# Substitutions in a minibinder against Brachyspira ribosomal protein bS20

Target, small ribosomal subunit protein bS20 from Brachyspira: MPNIASASKRLRQNEVRNLYNRKIKSFLNTQKKKVIKAVDSNDKNLASEEFKKYASALDKAARKSVIHANRAAAKKSDMMKKINAMN

Starting design, an 84-residue minibinder: SMSEDEMTARVKKFLVSRFGDSPLVEKAVDEVAIAIDDALEKANNQRITVEPEVVRDGKSDILVLRIRDADGKLLDEMRAVVSQ

This is the structural model for those sequences.
Amino acid sequence: MPNIASASKRLRQNEVRNLYNRKIKSFLNTQKKKVIKAVDSNDKNLASEEFKKYASALDKAARKSVIHANRAAAKKSDMMKKINAMN
Amino acid sequence: SMSEDEMTARVKKFLVSRFGDSPLVEKAVDEVAIAIDDALEKANNQRITVEPEVVRDGKSDILVLRIRDADGKLLDEMRAVVSQ
Repeated sequence: MPNIASASKRLRQNEVRNLYNRKIKSFLNTQKKKVIKAVDSNDKNLASEEFKKYASALDKAARKSVIHANRAAAKKSDMMKKINAMN
Repeated sequence: SMSEDEMTARVKKFLVSRFGDSPLVEKAVDEVAIAIDDALEKANNQRITVEPEVVRDGKSDILVLRIRDADGKLLDEMRAVVSQ
């Protein structure tokens, strides 16, 4: 069985990885809110510009395995539907 | 079925109606959005239920959010301070 020091090191590495992933997920949430705010303001140009940033961040998070690629695609599709529904 | 954005909005409405739209409530709602997204990933995008509750701990009000899969199995439980 690994000694206690090896088990403690693995727990700390998991904590660092979890914090990194949480930081990225928090950033994704922030970018999502910026798109939603532009949509709610009926500002189609701003919504399109913020969506490009959000979509790029989602793709990057998927490449780094912070989120599954299927989740990134679903989130992009859902947001594009909101933008396309703007009056 | 209710989308992740709709689930988050319902929890936000639940908190705002009780405590107003404060910085603590805003932060809690951000954490709720992340927790719901994580739970949907765990559930492979299948249906989840989200159960908000507020408990008082001393002078603080604490959101306790329980998230379950379609079978009622607990996927996550999170806590956030919403008032002090």

The site was mostly helical and rich in positive charge, taking in target residues K25, S26, N29, K32 and K33 and a second stretch from I67 to K82. From the binder's first helix, E4 formed salt bridges with target K32, R71 and K75, and D5 with target K32 and K82.

Along the binder's second helix, D30 met target N29 and K33, I34 lay against target K25 and S26, D37 paired with target R71 and K75, D38 paired with target K25, and E41 rested on target H68 and R71. In the following loop, binder N45 hydrogen-bonded to target R71.

All structures and binding changes described here were computed, and none was confirmed by measurement.

## D38->E/N45->E

Scoring D38->E/N45->E suggested better binding to the target than the starting design. Binder E38 lay against target K25 and formed a salt bridge with it, just as the shorter aspartate had. At binder position 45, a neutral hydrogen bond to target R71 became a salt bridge. Elsewhere, binder D37 gained a backbone hydrogen bond with that arginine, binder E4 lost its bridge to it, and binder E41 lost its hydrogen bond to the backbone of target H68.

Extra negative charge beside an arginine was a plausible source of the gain, although neither substitution was tested alone. Both were carried forward as the working design.

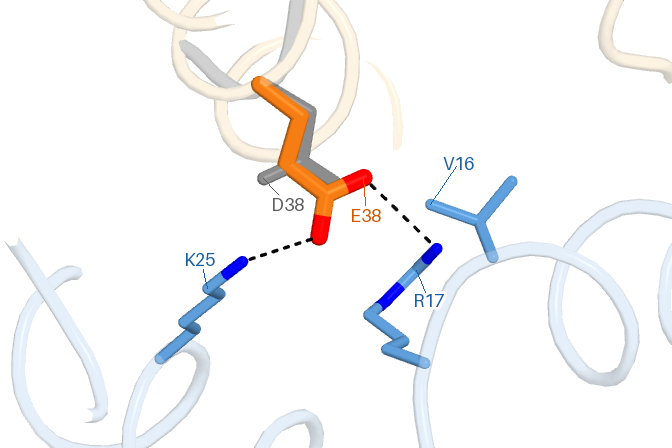
D38->E near target V16, R17 and K25, with the old binder laid onto the new pose (old side chain gray, new one orange, target residues blue). Throughout, dashed lines are the polar contacts of just the one model drawn; the text goes by what most predictions agree on, which may be fewer bonds.

## R79->G

From what the model said, R79->G likely diminished binding relative to the working design. Binder R79, in the third strand, had made no lasting contact with the target. In the mutant the binder shifted, leaving G79 at the fringe of target R10, L11 and N14. Binder E31 now paired with target R22, and binder D57 met target I4 and S8.

Glycine is flexible and tends to destabilize strands, so the cost may have arisen within the binder's own fold. The substitution was dropped.

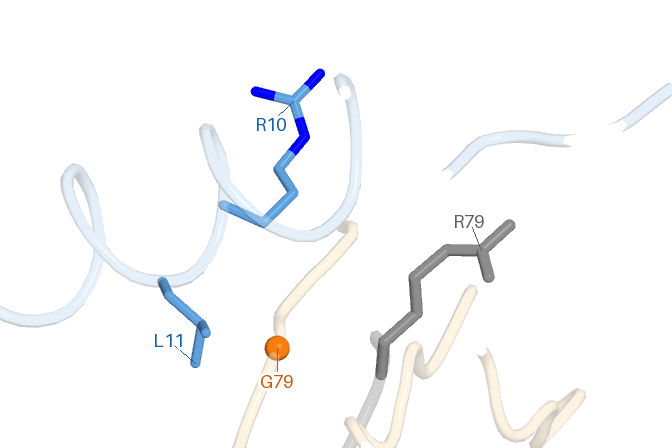
R79->G, shown with target R10 and L11.

## E41->T/E45->D

When introduced into the working design, E41->T/E45->D had essentially no effect on predicted binding. Binder E41 had hydrogen-bonded to target H68 and rested against both H68 and R71, whereas the smaller threonine made a hydrogen bond to target R71. Binder D45 preserved the loop's salt bridge to that arginine. Binder E4 regained its own bridge to it, while binder D37 lost its backbone hydrogen bond.

The exchanges around target R71 appeared to balance out, and the working design stayed as it was.

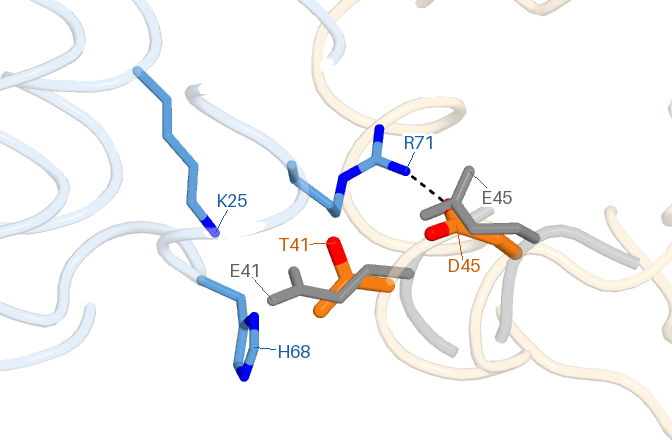
E41->T/E45->D beside target K25, H68 and R71.

## D5->Y/E77->D

Scoring D5->Y/E77->D pointed to poorer predicted binding. Binder D5 had formed salt bridges with target K32 and K82. The tyrosine instead leaned on target I36 and K82, and the binder moved on the site. Position 77, in the binder's third strand, had no stable contact with either side chain.

An aromatic ring may have been too bulky for this spot on the first helix, but its effect could not be separated from that of the strand substitution. Neither was kept.

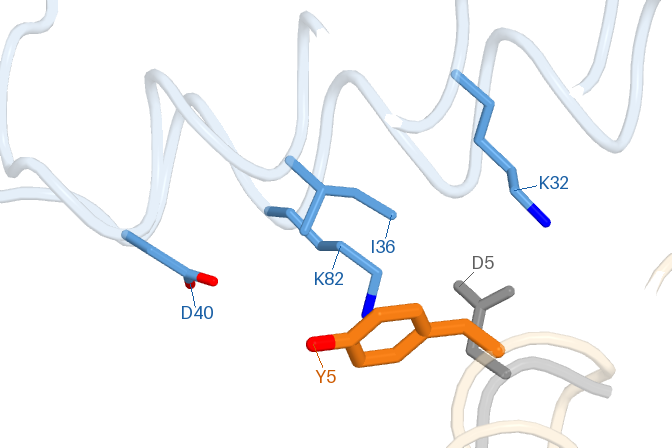
D5->Y among target K32, I36, D40 and K82.

## D30->Y/M78->W

According to the model, D30->Y/M78->W likely diminished binding greatly. Binder D30 had made a hydrogen bond to target N29 and a salt bridge to target K33, while binder M78, in the third strand, had no regular partner on the target. The mutant could not be placed reliably, so its contacts were unknown.

Tyrosine removed a charge that suited the lysine, and tryptophan might have strained the binder's fold. This pair alone could not distinguish those explanations, and it was set aside.

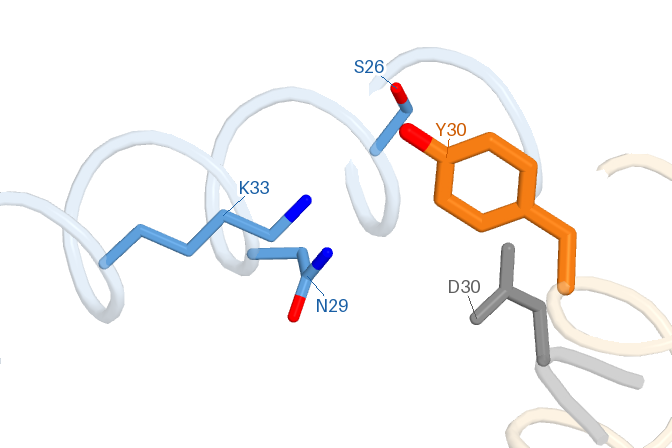
D30->Y from the double mutant, with target S26, N29 and K33.

## D30->Y

Introduced on its own, D30->Y severely impaired predicted binding. Again no dependable arrangement of the complex emerged, showing that the tyrosine was enough to do the damage without M78->W.

A short carboxylate can accept a hydrogen bond from target N29 while pairing with target K33. A large neutral ring probably could not fill both roles in the same space. Binder D30 was retained.

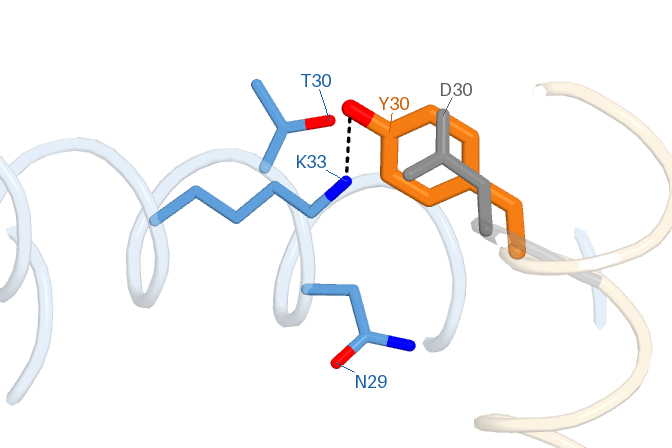
D30->Y, shown with target N29, T30 and K33.

## E41->D

Scoring E41->D suggested poorer binding to the target. Shorter by one methylene, binder D41 gave up the glutamate's contacts with target H68, stayed against target R71 and formed a salt bridge with it. Binder E4 also gained a bridge to that arginine, but binder E45 lost its own, and binder D37 lost its backbone hydrogen bond.

The threonine mutant had also let go of target H68, with little consequence, but it had preserved the bridge from position 45. One reading was that D41 competed with the binder's loop for the arginine. The working design kept E41.

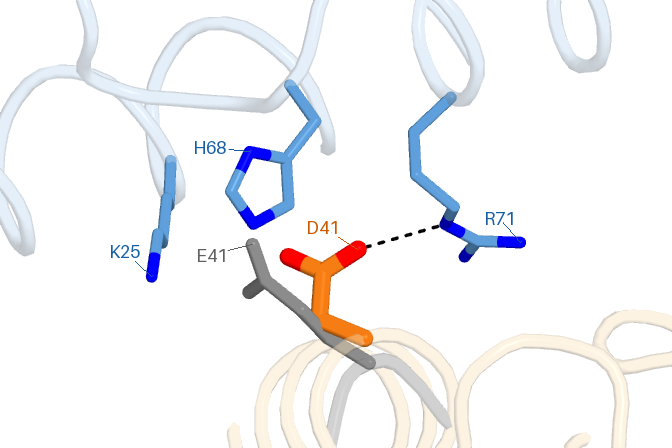
E41->D beside target K25, H68 and R71.

## K42->W/A80->D

The model indicated that K42->W/A80->D likely weakened binding a great deal. Neither binder K42, in the second helix, nor binder A80, in the third strand, had been in consistent contact with the target, and the mutant's position on the target was uncertain.

The contacts therefore did not explain the result. A bulky ring on the helix or a new charge in the strand could have disturbed the fold. Both substitutions were discarded.

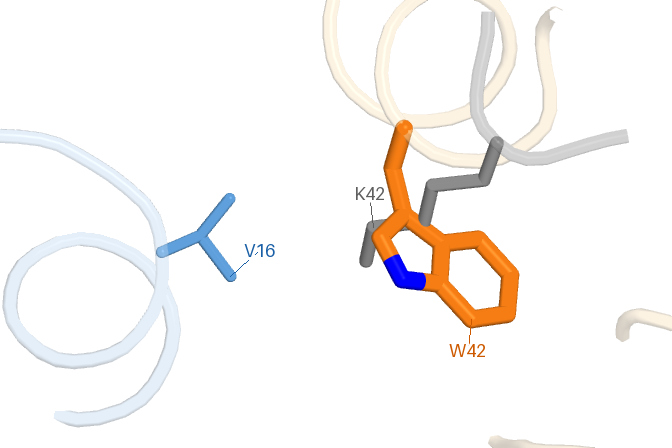
K42->W near target V16, with the mutant laid onto the earlier design's pose.

## R79->K

When placed in the working design, R79->K left predicted binding about the same. The lysine, like the arginine before it, formed no persistent contact with the target.

Set beside the glycine mutant, this suggested that another long, positive side chain could serve at this strand position, and that arginine itself was not required. With no clear gain, binder R79 stayed.

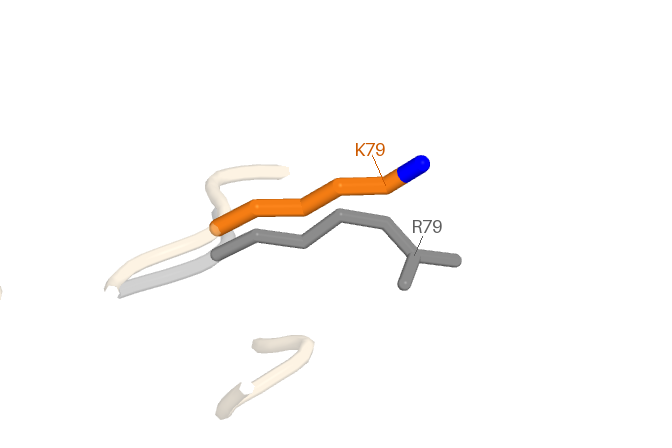
R79->K, with no target residue close enough to be drawn.

## D37->H/R79->L

Scoring D37->H/R79->L suggested far poorer binding. Binder D37 had bridged target R71 and K75 and made a backbone hydrogen bond with the arginine, whereas binder R79 lay outside the interface. No trustworthy placement was found for the mutant.

Histidine is larger than aspartate and mostly neutral, so it was probably a poor match for two positive side chains. The leucine might also have contributed, since position 79 had already proved sensitive to glycine. Neither was carried forward.

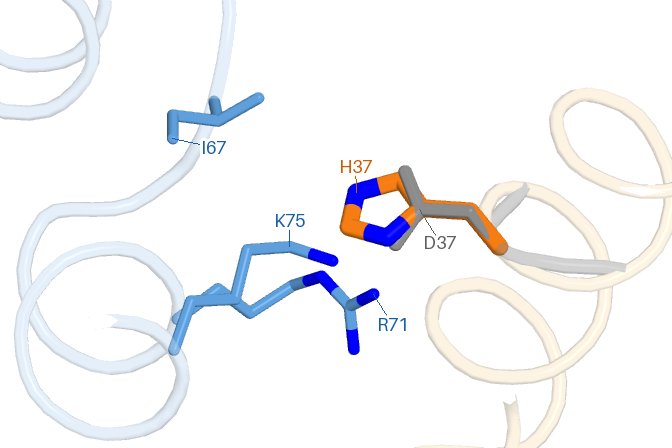
D37->H with target I67, R71 and K75, the mutant overlaid on the earlier design's pose.

## D5->A

From what the model said, D5->A likely enhanced binding by a large margin. Alanine gave up the salt bridges to target K32 and K82 and made no stable contact of its own. The binder shifted, bringing its S3 against target D78 and settling its D37 against target R71 and K75. In exchange, binder I34 left target S26, binder E38 kept only its salt bridge to target K25, and binder D37 lost its backbone hydrogen bond.

A small side chain at position 5 may have let the helices seat more favorably than either aspartate or tyrosine allowed. On that reading, the original salt bridges had been worth less than the fit they prevented. D5->A joined D38->E/N45->E in the working design.

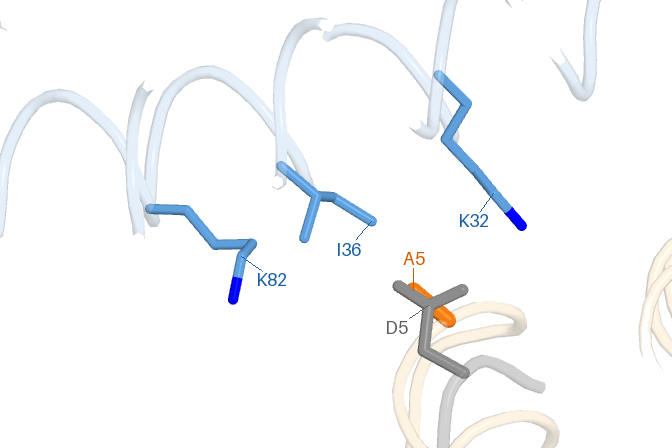
D5->A, shown with target K32, I36 and K82.

## E4->D/L40->Q

Introduced into the new working design, E4->D/L40->Q sharply impaired predicted binding. Binder E4 had bridged target K32 and K75, and binder L40, in the second helix, had lain against target R71. Both replacements only grazed that arginine. The close packing recently gained by binder S3 and D37 disappeared, while binder I34 and E38 returned to their earlier contacts.

Aspartate may have been too short to reach the lysines, and glutamine too polar to replace leucine against the arginine. Their shares of the loss were unresolved, and both were dropped.

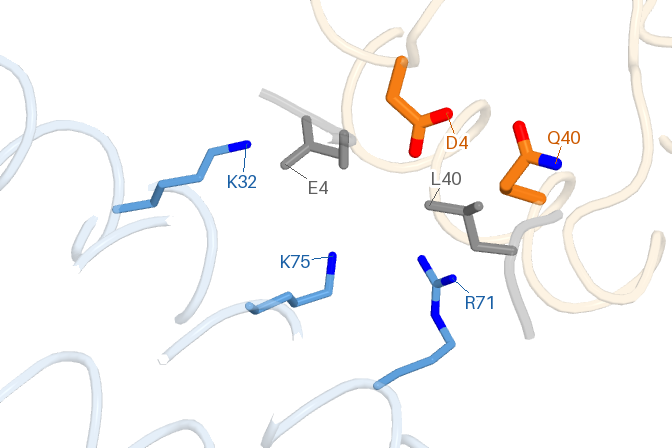
E4->D/L40->Q among target K32, R71 and K75.

## D30->T/A33->H

Scoring D30->T/A33->H suggested much poorer binding. Binder D30 had still engaged target N29 and K33, and binder A33, a helical turn away, had only brushed target N29 and K32. The mutant had no well-defined position on the target.

Losing the carboxylate fitted the earlier tyrosine results, although histidine could also have crowded the space occupied by the small alanine. The working design was unchanged.

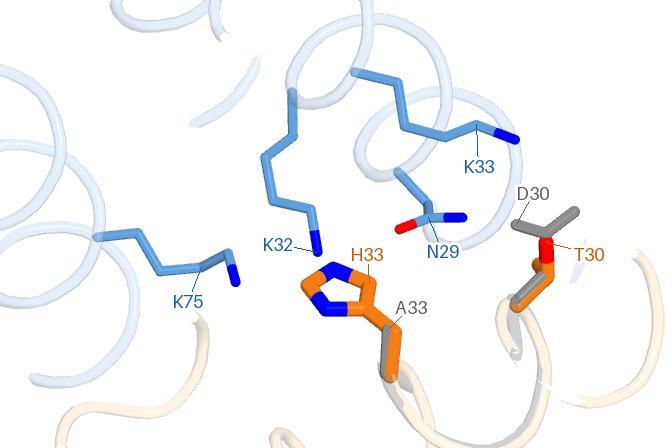
D30->T/A33->H with target N29, K32, K33 and K75, the mutant laid onto the earlier design's pose.

## I34->S/E45->S

By the model's account, I34->S/E45->S likely reduced binding severely. Binder I34 had rested on target K25, while binder E45 had lain against target N70 and R71 and paired with the arginine's charge. The modelled complex was too uncertain to reveal new contacts.

Serine offers neither a hydrophobic surface for lysine's carbon chain nor a negative charge for arginine, so either loss could have mattered. Neither substitution was kept.

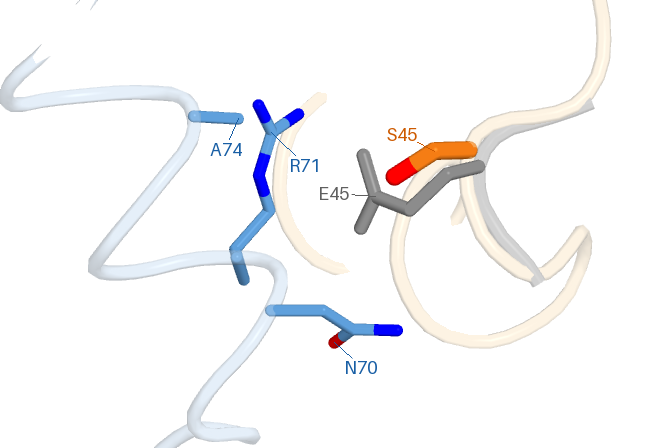
E45->S with target N70, R71 and A74, the mutant overlaid on the earlier design's pose.

## L40->M

When introduced alone, L40->M greatly impaired predicted binding. Methionine lay against target R71, as leucine had. However, binder D37 no longer packed closely with that arginine, and binder E38 settled back against target K25.

These modest changes did not fully explain so large a loss. Branched leucine may have held the arginine in a position that the more flexible methionine could not maintain. Binder L40 stayed.

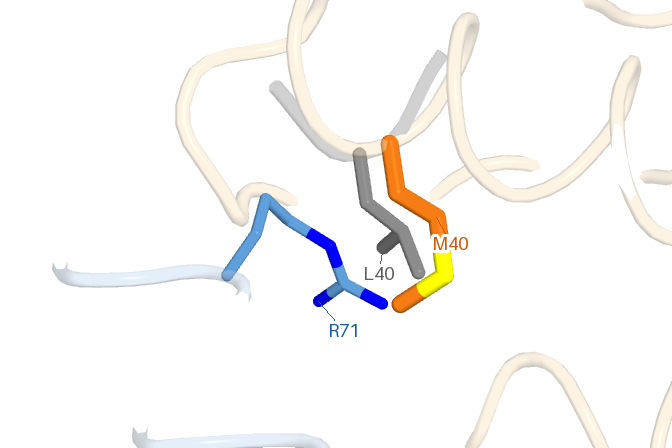
L40->M beside target R71.

## E45->L

Scoring E45->L suggested far weaker binding. The glutamate's salt bridge to target R71 and its close fit against target N70 and R71 gave way to a glancing contact with the asparagine. Binder D37 also lost its packing against the arginine.

This single substitution supported the idea that an acidic loop residue helped organize the contacts around target R71, which a hydrocarbon side chain could not do. The working design retained E45.

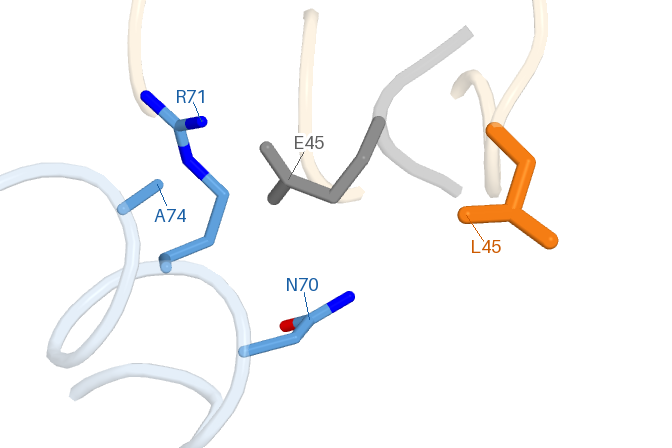
E45->L, shown with target N70, R71 and A74.

## A33->L/E41->A

The model suggested that A33->L/E41->A likely diminished binding heavily. In the working design, binder E41 had nestled against target I67, H68 and R71 and hydrogen-bonded to the histidine's backbone. Binder A33 had sat just within reach of target N29 and K32. The mutant could not be positioned with any certainty.

Alanine at position 41 was probably too short to reach the target's loop, and leucine at position 33 may have been too large. Since threonine had been tolerated at 41 in an earlier pair, the loss could not simply be assigned to that position. Both were discarded.

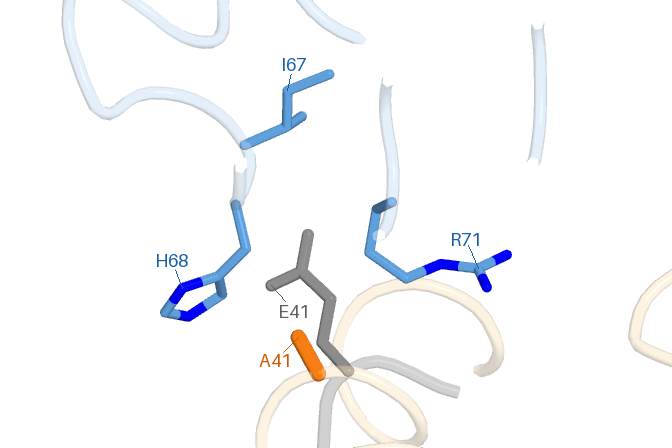
E41->A beside target I67, H68 and R71.

## D37->P

When introduced into the working design, D37->P was predicted to impair binding drastically. Binder D37 had both packed against and formed salt bridges with target R71 and K75, and no reliable complex was obtained with proline in its place.

Proline removes the charge and also lacks the backbone amide hydrogen that a helix needs. Lost pairing, a distorted second helix or both could have been responsible. The substitution was not kept.

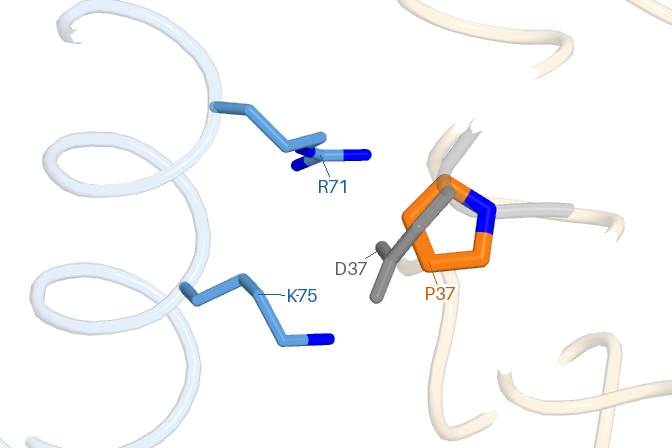
D37->P with target R71 and K75, the mutant laid onto the earlier design's pose.

## The final design and what the target favored

The best design carried D5->A/D38->E/N45->E and was predicted to bind far better than the start, with a confidently modelled interface.

Final sequence: SMSEAEMTARVKKFLVSRFGDSPLVEKAVDEVAIAIDEALEKANEQRITVEPEVVRDGKSDILVLRIRDADGKLLDEMRAVVSQ

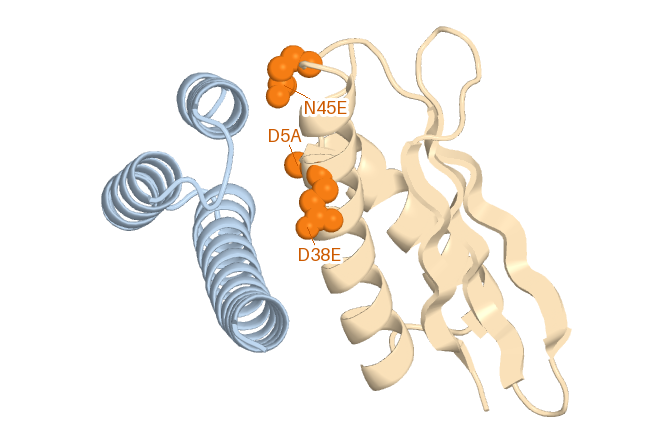
The whole final complex, with the target pale blue, the binder pale orange and the side chains of D5->A/D38->E/N45->E as orange spheres.

The predictions favored acidic side chains placed to meet the target's lysines and arginine: binder E4 for target K32 and K75, D30 for target N29 and K33, D37 for target R71 and K75, and E38 for target K25. Target R71 was the hub, surrounded by binder D37, L40, E41 and E45. There, the model preferred leucine to methionine at position 40, glutamate to aspartate at 41, and an acid to leucine at 45. Binder I34 supplied a hydrophobic surface for target K25, although it was never changed alone.

More salt bridges were not always favored, since the largest predicted gain came from a small, neutral alanine at binder position 5. The predictions argued against tyrosine at 30, proline at 37 and glycine at strand position 79. Less directly, paired substitutions cautioned against shortening binder E4 or adding bulk at binder positions 5 and 33.